A helical minibinder against a DUF3806 domain-containing protein

Our starting design was a 93-residue helical minibinder, lying with its second helix against the target, a DUF3806 domain-containing protein from Acidobacteriaceae. Every structure and binding outcome described here was computed rather than measured.

The target sequence: MTAREQLANTSFESLDAMMQAYAAEAVRVAATEYGKKLDYTAASVDALDSILSALPSVPEAELEWLTKLWGSYFGEVFRRRYSAEWTMSEYPGAKFAVPTLEIGGSRIYPLLKVHRRLTIGASESLANFAEMAQKRLDASHPLAN

The starting binder: MKEELEAFKKRIKKLKEAFKKGNPVDLWLALLELEDLYEKFADVLEEAAEKDEEIRKKLEELEKKYDEATKDEDKWVEFFEFAYELAEEVLEQ

Predicted complex (target, then binder):
Amino acid sequence: MTAREQLANTSFESLDAMMQAYAAEAVRVAATEYGKKLDYTAASVDALDSILSALPSVPEAELEWLTKLWGSYFGEVFRRRYSAEWTMSEYPGAKFAVPTLEIGGSRIYPLLKVHRRLTIGASESLANFAEMAQKRLDASHPLAN
Amino acid sequence: MKEELEAFKKRIKKLKEAFKKGNPVDLWLALLELEDLYEKFADVLEEAAEKDEEIRKKLEELEKKYDEATKDEDKWVEFFEFAYELAEEVLEQ
């Protein structure tokens, strides 16, 4: 049974548990398939963007997997830096709850951002988003790690 | 177009089957796929509704069921069943 199949068949106790499990697999995939070290630092987002730039056209059948894989990793970079909390919350204009990181009074949507990166392409740069988001969050949370 | 509507029906059936056991992230992803698929077929559905008042009524009912399902998870299966039947009617025109 592949790691992808094992993760799909796992009943997670929480969003945190799910996101950490998918992110750990992203680290393993990055190392074994792309020769990239993902260490949850802000700098590693550049490596993630490079991995995504190397992908061929993403088949529709792969979007769910890749969104969970790379989206969980991307979110964990923020969760760990800001001691954030995973939740499901309303995105402005959306009709249903979206996977969200709560950082004090701020919200970011890492899985949605990666989904857009996979479907729209390089104009949805994760590195640019992360740089801008971290500027905002660091200004709002001066005592964060 | 006809091939894409058949793929739509297949996708709807798979989403219905997966819905019962999915975690909230899987539900969110399924709903994103559904919205994208609906947007791709909106023109076909609207054209059919312009030519057939019964299709118009069913399209309005579908939209009502969608709104209800966003407020009550237990209504998603009913929505998927209705969407499947409507797609069949449009295919058989």
């Amino acid at each position: 049974m592949t790691a992808r199949e094992q993760l799909a068949n796992t009943s997670f106790e929480s969003l945190d548990a799910m996101m950490q499990a998918y992110a750990a697999e992203a680290v393993r995939v990055a190392a074994t398939e792309y020769g990239k070290k993902l260490d949850y630092t802000a700098a590693s987002v550049d490596a993630l963007d490079s991995i995504l730039s190397a992908l061929p056209s993403v088949p529709e059948a792969e979007l769910e997997w890749l969104t969970k894989l790379w989206g969980s990793y991307f979110g964990e970079v923020f969760r760990r830096r800001y001691s954030a909390e995973w939740t499901m919350s309303e995105y402005p204009g959306a009709k249903f709850a979206v996977p969200t990181l709560e950082i004090g009074g701020s919200r970011i949507y890492p899985l949605l951002k990666v989904h857009r990166r996979l479907t729209i392409g390089a104009s949805e740069s994760l590195a640019n988003f992360a740089e801008m988001a971290q500027k905002r969050l660091d200004a709002s949370h001066p005592l964060a790690n | 177009m006809k091939e894409e509507l058949e793929a739509f029906k297949k996708r709807i059936k798979k989403l219905k089957e997966a819905f019962k056991k999915g975690n909230p992230v899987d539900l969110w992803l399924a709903l994103l796929e559904l919205e994208d698929l609906y947007e791709k077929f909106a023109d076909v559905l609207e054209e059919a509704a312009e030519k057939d008042e019964e299709i118009r009524k069913k399209l309005e009912e579908l939209e009502k069921k969608y709104d209800e399902a966003t407020k009550d998870e237990d209504k998603w299966v009913e929505f998927f069943e209705f969407a499947y039947e409507l797609a069949e009617e449009v295919l058989e025109q």

On that second helix, the binder's W28 nestled among the target's T67, F96, V98, P99, L111 and L112. Binder P24 and V25 covered a patch formed by target M18, K68, M88 and P99, while binder L31, L32 and E35 lay against F96 on a target loop. Salt bridges joined binder R11 to target E60 and binder D26 to target K68. The binder's D26 and E33 also sat near the like-charged target E64, and its D36 near target E60. From the third helix, binder Y66 and T70 touched target K95. All the substitutions that follow were made in the binder.

The first step was L31K, and once it was introduced, the predicted interaction persisted essentially unaltered. Lysine lay against target F96 as leucine had, presumably using the hydrocarbon part of its side chain. Binder E35 gained a salt bridge to target K95, while binder T70 lost touch with that lysine. The starting design remained the running best.

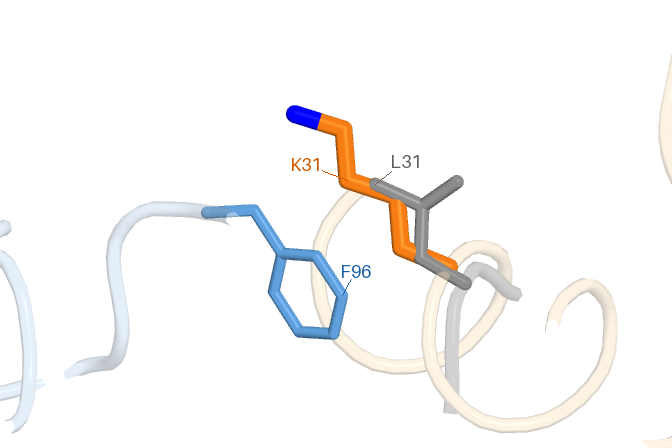
L31K beside target F96, with the old side chain gray, the new one orange and target residues blue, as in all the close-ups. Each close-up shows one of several predicted models, with close polar atoms joined by dashes; the text follows the consensus of the predictions, so the two can differ.

Next came R11Y, in the first helix, and predicted affinity stood about level with that of the running best. The arginine's salt bridge to target E60 disappeared, and tyrosine found no steady partner. Binder E33 now sat near target E60, but binder K14 formed a bridge to target E64, which may have compensated. The substitution was not kept.

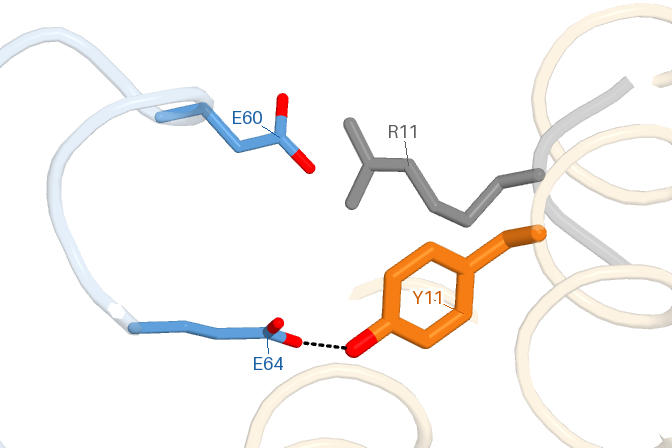
R11Y with target E60 and E64.

When D26Y was modeled, the complex was strongly destabilized. Aspartate had paired with target K68, despite lying near target E64. The tyrosine variant could not be placed on the target with confidence, so we had no new contacts to inspect. Losing the charge, adding a bulky ring, or both could have been responsible.

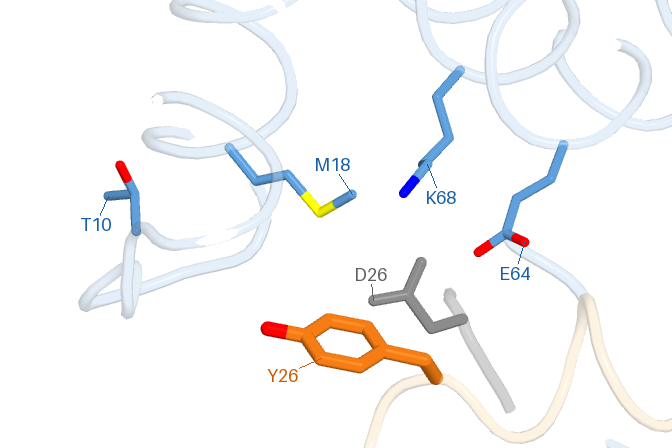
D26Y, laid onto the earlier design's pose, with target T10, M18, E64 and K68.

Once W28L+E35W was introduced, the predicted interaction weakened sharply, and again no reliable binding arrangement emerged. Leucine is too small to fill the space that tryptophan had occupied among target F96, V98, P99 and their neighbors, which made it a natural suspect. But the glutamate beside target F96 had become a large aromatic at the same time, so we could not divide the blame.

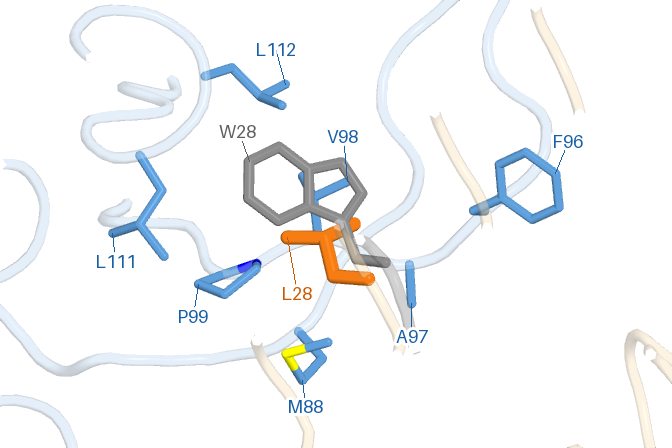
W28L with target M88, F96, A97, V98, P99, L111 and L112.

Predicted affinity after D26H stood far below that of the running best, and the binder's placement was uncertain. Histidine, like tyrosine, put a ring with no negative charge where aspartate had met target K68. Together, the results suggested that this position needed an acid, a small side chain, or both.

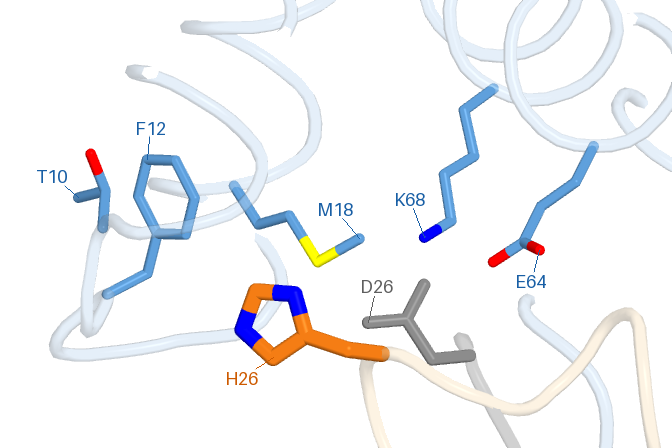
D26H with target T10, F12, M18, E64 and K68.

When I55V was modeled, the complex was stabilized. This position in the third helix made no steady contact with the target before or after. Elsewhere, binder K14 gained a salt bridge to target E64, and binder W76, in the fourth helix, settled against target K95 and F96. Removing a methyl group may have adjusted how the binder's helices fitted together, though the contacts did not show how. I55V was carried forward as the running best.

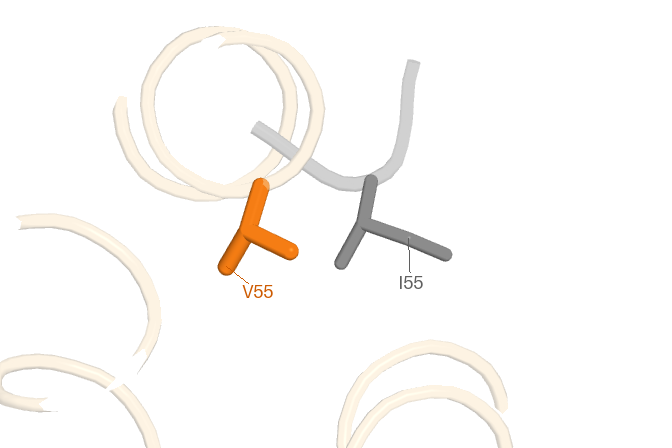
I55V, with no target residue close enough to be drawn.

Once N23D+W28L was introduced, the predicted interaction weakened drastically, leaving no trustworthy pose. Binder N23, in the loop before the second helix, had only grazed target M18, whereas W28 had been deeply engaged. Both variants carrying W28L had now fared badly, which pointed toward the tryptophan, although it was never replaced alone and the added charge could also have mattered.

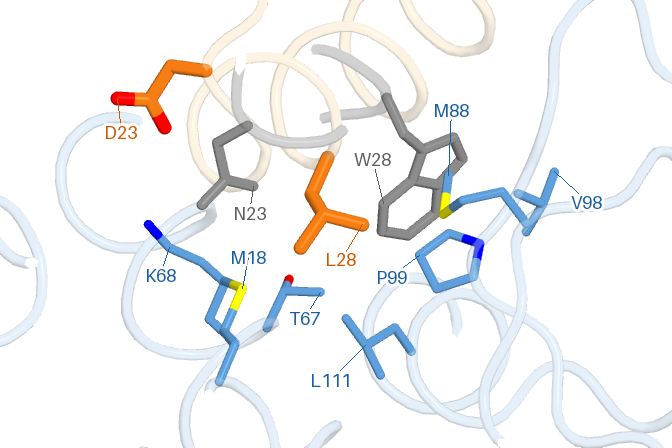
N23D+W28L, laid onto the earlier design's pose, with target M18, T67, K68, M88, V98, P99 and L111.

Predicted affinity after E35D fell far below that of the running best. In that design, the glutamate formed a salt bridge with target K95 and rested on target F96. Aspartate, with the same charge but one methylene fewer, lost the bridge and scarcely reached the ring. Binder W76 also let go of both residues, and binder E33 came near the like-charged target E60. The shorter reach seemed to have loosened the hold on this target loop.

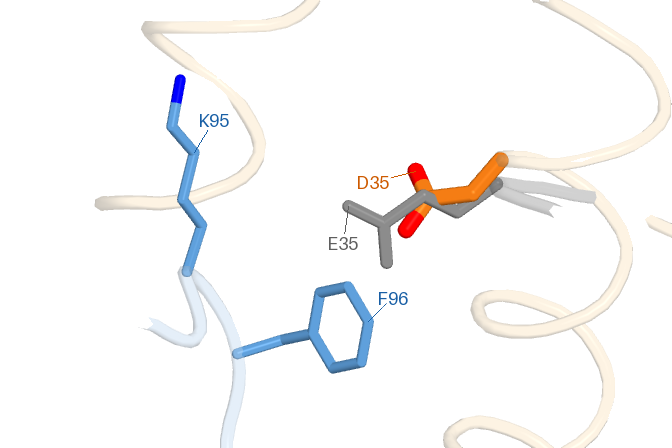
E35D with target K95 and F96.

When L5I+V77P was modeled, the complex was destabilized. Neither position steadily touched the target in either form, but binder W76 lost its contacts with target K95 and F96. Proline lacks the backbone hydrogen a helix needs, so it may have distorted the fourth helix right beside that tryptophan. A contribution from L5I could not be excluded.

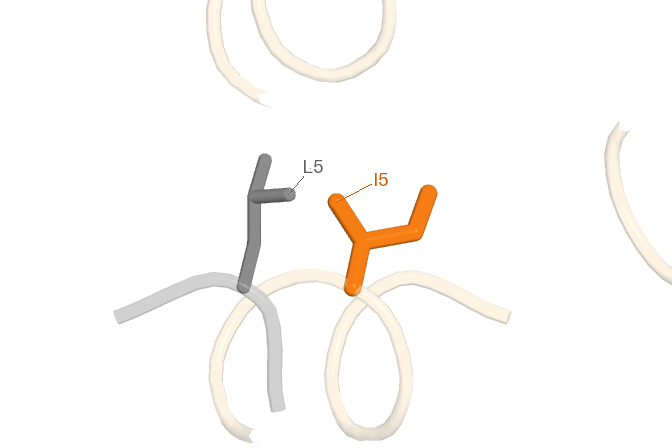
L5I, with the old binder laid onto the new pose and no target residue close enough to be drawn.

Once K14N was introduced, the predicted interaction stayed much as it was. The lysine's salt bridge to target E64 gave way to a glancing contact from the shorter, neutral asparagine, while binder N23 settled onto target M18. That bridge appeared dispensable, and the running best still carried only I55V.

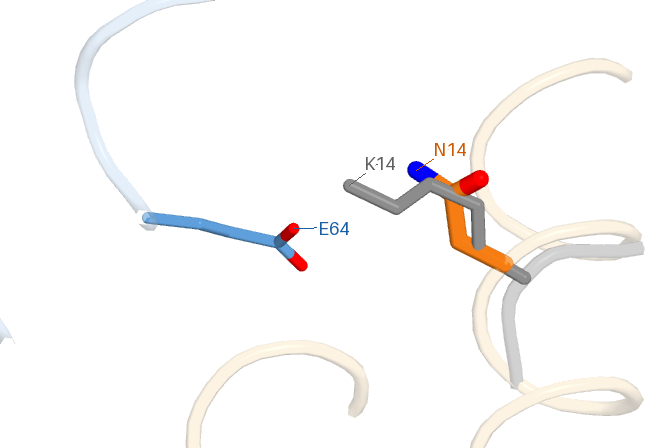
K14N with target E64.

Predicted affinity after E33L stood above that of the running best. Glutamate had only brushed target L63, E64 and H115, whereas leucine packed against L63 and E64. The likely benefit was nonpolar contact in place of a negative charge beside an acidic helix. Binder R11 also gained a hydrogen bond to the backbone of target E60 and a salt bridge to target E64, and binder D36 hydrogen-bonded to target H115. Binder E35 came off target F96, so that contact was evidently not essential. E33L joined I55V in the running best.

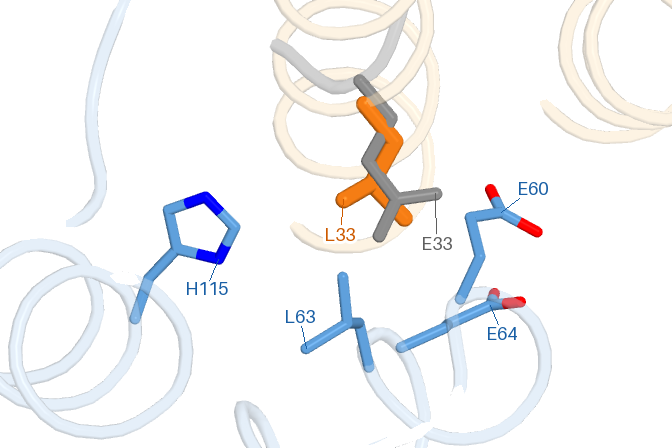
E33L with target E60, L63, E64 and H115.

When L29V+D36E was modeled, the complex was stabilized. Leucine had touched target E64, T67 and K68, and the smaller valine kept only E64. The longer glutamate preserved the hydrogen bond to target H115 and now packed against it as well. Binder A7 reached target E60, binder V25 met target M19, and binder K21 hydrogen-bonded to the backbone of target A8. Perhaps the binder had seated itself more snugly, but neither substitution could be credited alone. Both entered the running best.

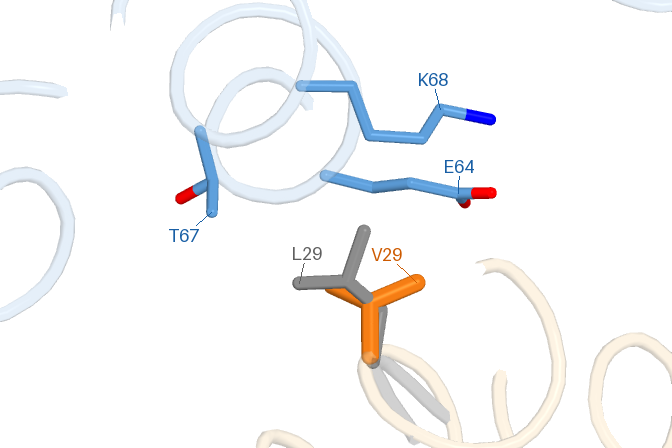
L29V with target E64, T67 and K68.

Once K14R+E36T was introduced, the predicted interaction weakened. Arginine kept the lysine's salt bridge to target E64, but threonine lost the glutamate's hydrogen bond and made only marginal contact with target H115. Binder A7 also left target E60. The shortened side chain at binder position 36 was the likelier cause, though it was not tested separately.

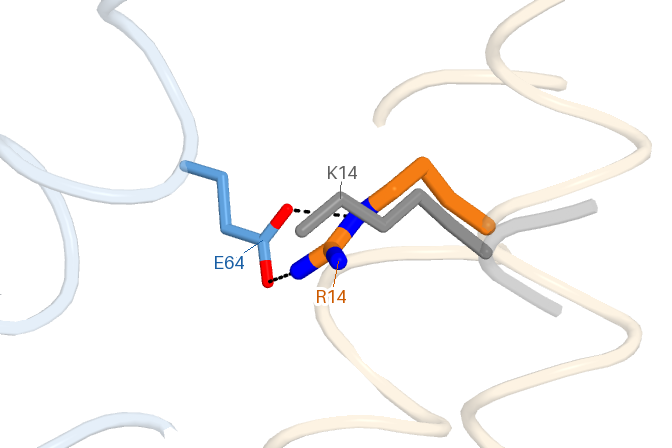
K14R with target E64.

We then saw L31K again, in the updated binder, and predicted affinity stood roughly level with that of the running best. Lysine once more took over the leucine's contact with target F96, suggesting that a hydrocarbon stretch sufficed here even with a charged tip. Leucine stayed.

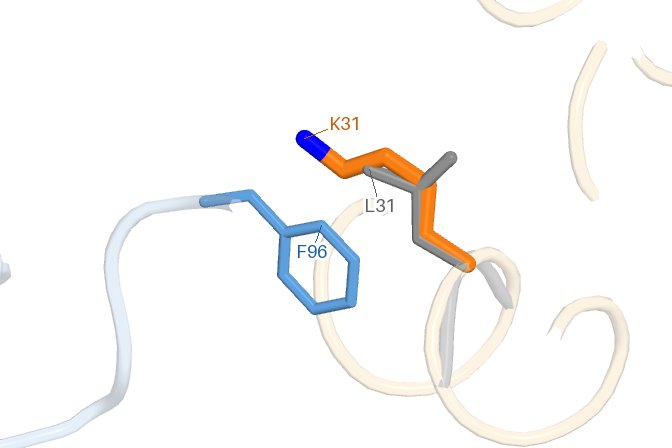
L31K with target F96.

When T70V was modeled, the complex was largely unaffected. Binder T70 had touched target K95 at the start, but in the running best it had no steady partner, and neither did valine. Swapping a hydroxyl for a methyl at this margin apparently mattered little, and the substitution was left behind.

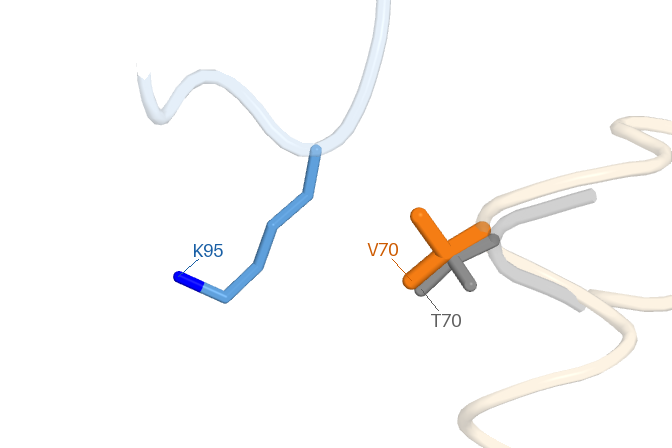
T70V with target K95.

Once L31R+E36V was introduced, the predicted interaction weakened. Arginine still lay against target F96, but valine could not hydrogen-bond to target H115 and hardly reached it. Binder N23, L32 and Y66 lost contact with target M18, L112 and K95, respectively, while binder T70 regained K95. Since lysine had been tolerated at binder position 31, suspicion again fell on losing E36, without clearing the arginine.

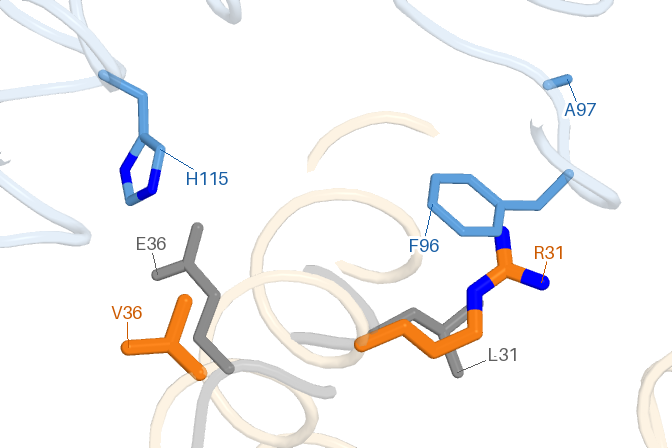
L31R+E36V with target F96, A97 and H115.

Predicted affinity after A30G stood about level with that of the running best. Neither residue made steady contact with the target, and the hydrogen bond from binder K21 to target A8 vanished at no clear cost. Glycine tends to loosen a helix, but no penalty was evident here. Alanine was retained.

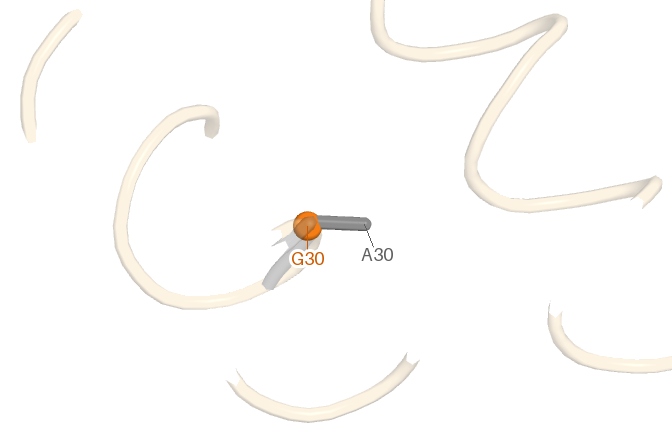
A30G, with no target residue close enough to be drawn.

The best design overall therefore carried L29V+E33L+D36E+I55V. It was predicted to bind far better than the starting design, with a confidently modeled interface.

The final binder: MKEELEAFKKRIKKLKEAFKKGNPVDLWVALLLLEELYEKFADVLEEAAEKDEEVRKKLEELEKKYDEATKDEDKWVEFFEFAYELAEEVLEQ

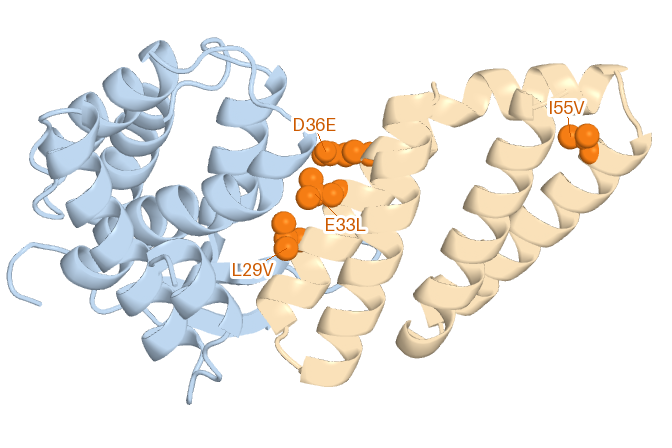
The whole final complex, with the target pale blue, the binder pale orange and side chains that differ from the start as orange spheres.

So what did this target want? The predictions favored a nonpolar core along the binder's second helix, with the large aromatic W28 among target F96, V98, P99, L111 and L112, flanked by binder P24, V25 and L32. Against target L63 and E64, they preferred leucine to glutamate at binder position 33. Around that core they favored well-placed acids: the short binder D26 for target K68, the longer binder E36 for target H115, and glutamate over aspartate at binder position 35, although E35 had no steady contact in the final model. The evidence for W28, V29 and E36 came from paired substitutions. Binder V55 helped from outside the interface, possibly by positioning binder W76 against target F96.

Binder R11 and K14 complemented the target's acidic E60 and E64, but each could be replaced when tested, and binder positions 30, 31 and 70 also tolerated change. The modeled designs argued against rings at binder position 26 and aspartate at 35 and, more tentatively, against shrinking W28, putting short branched side chains at 36, or placing proline beside W76.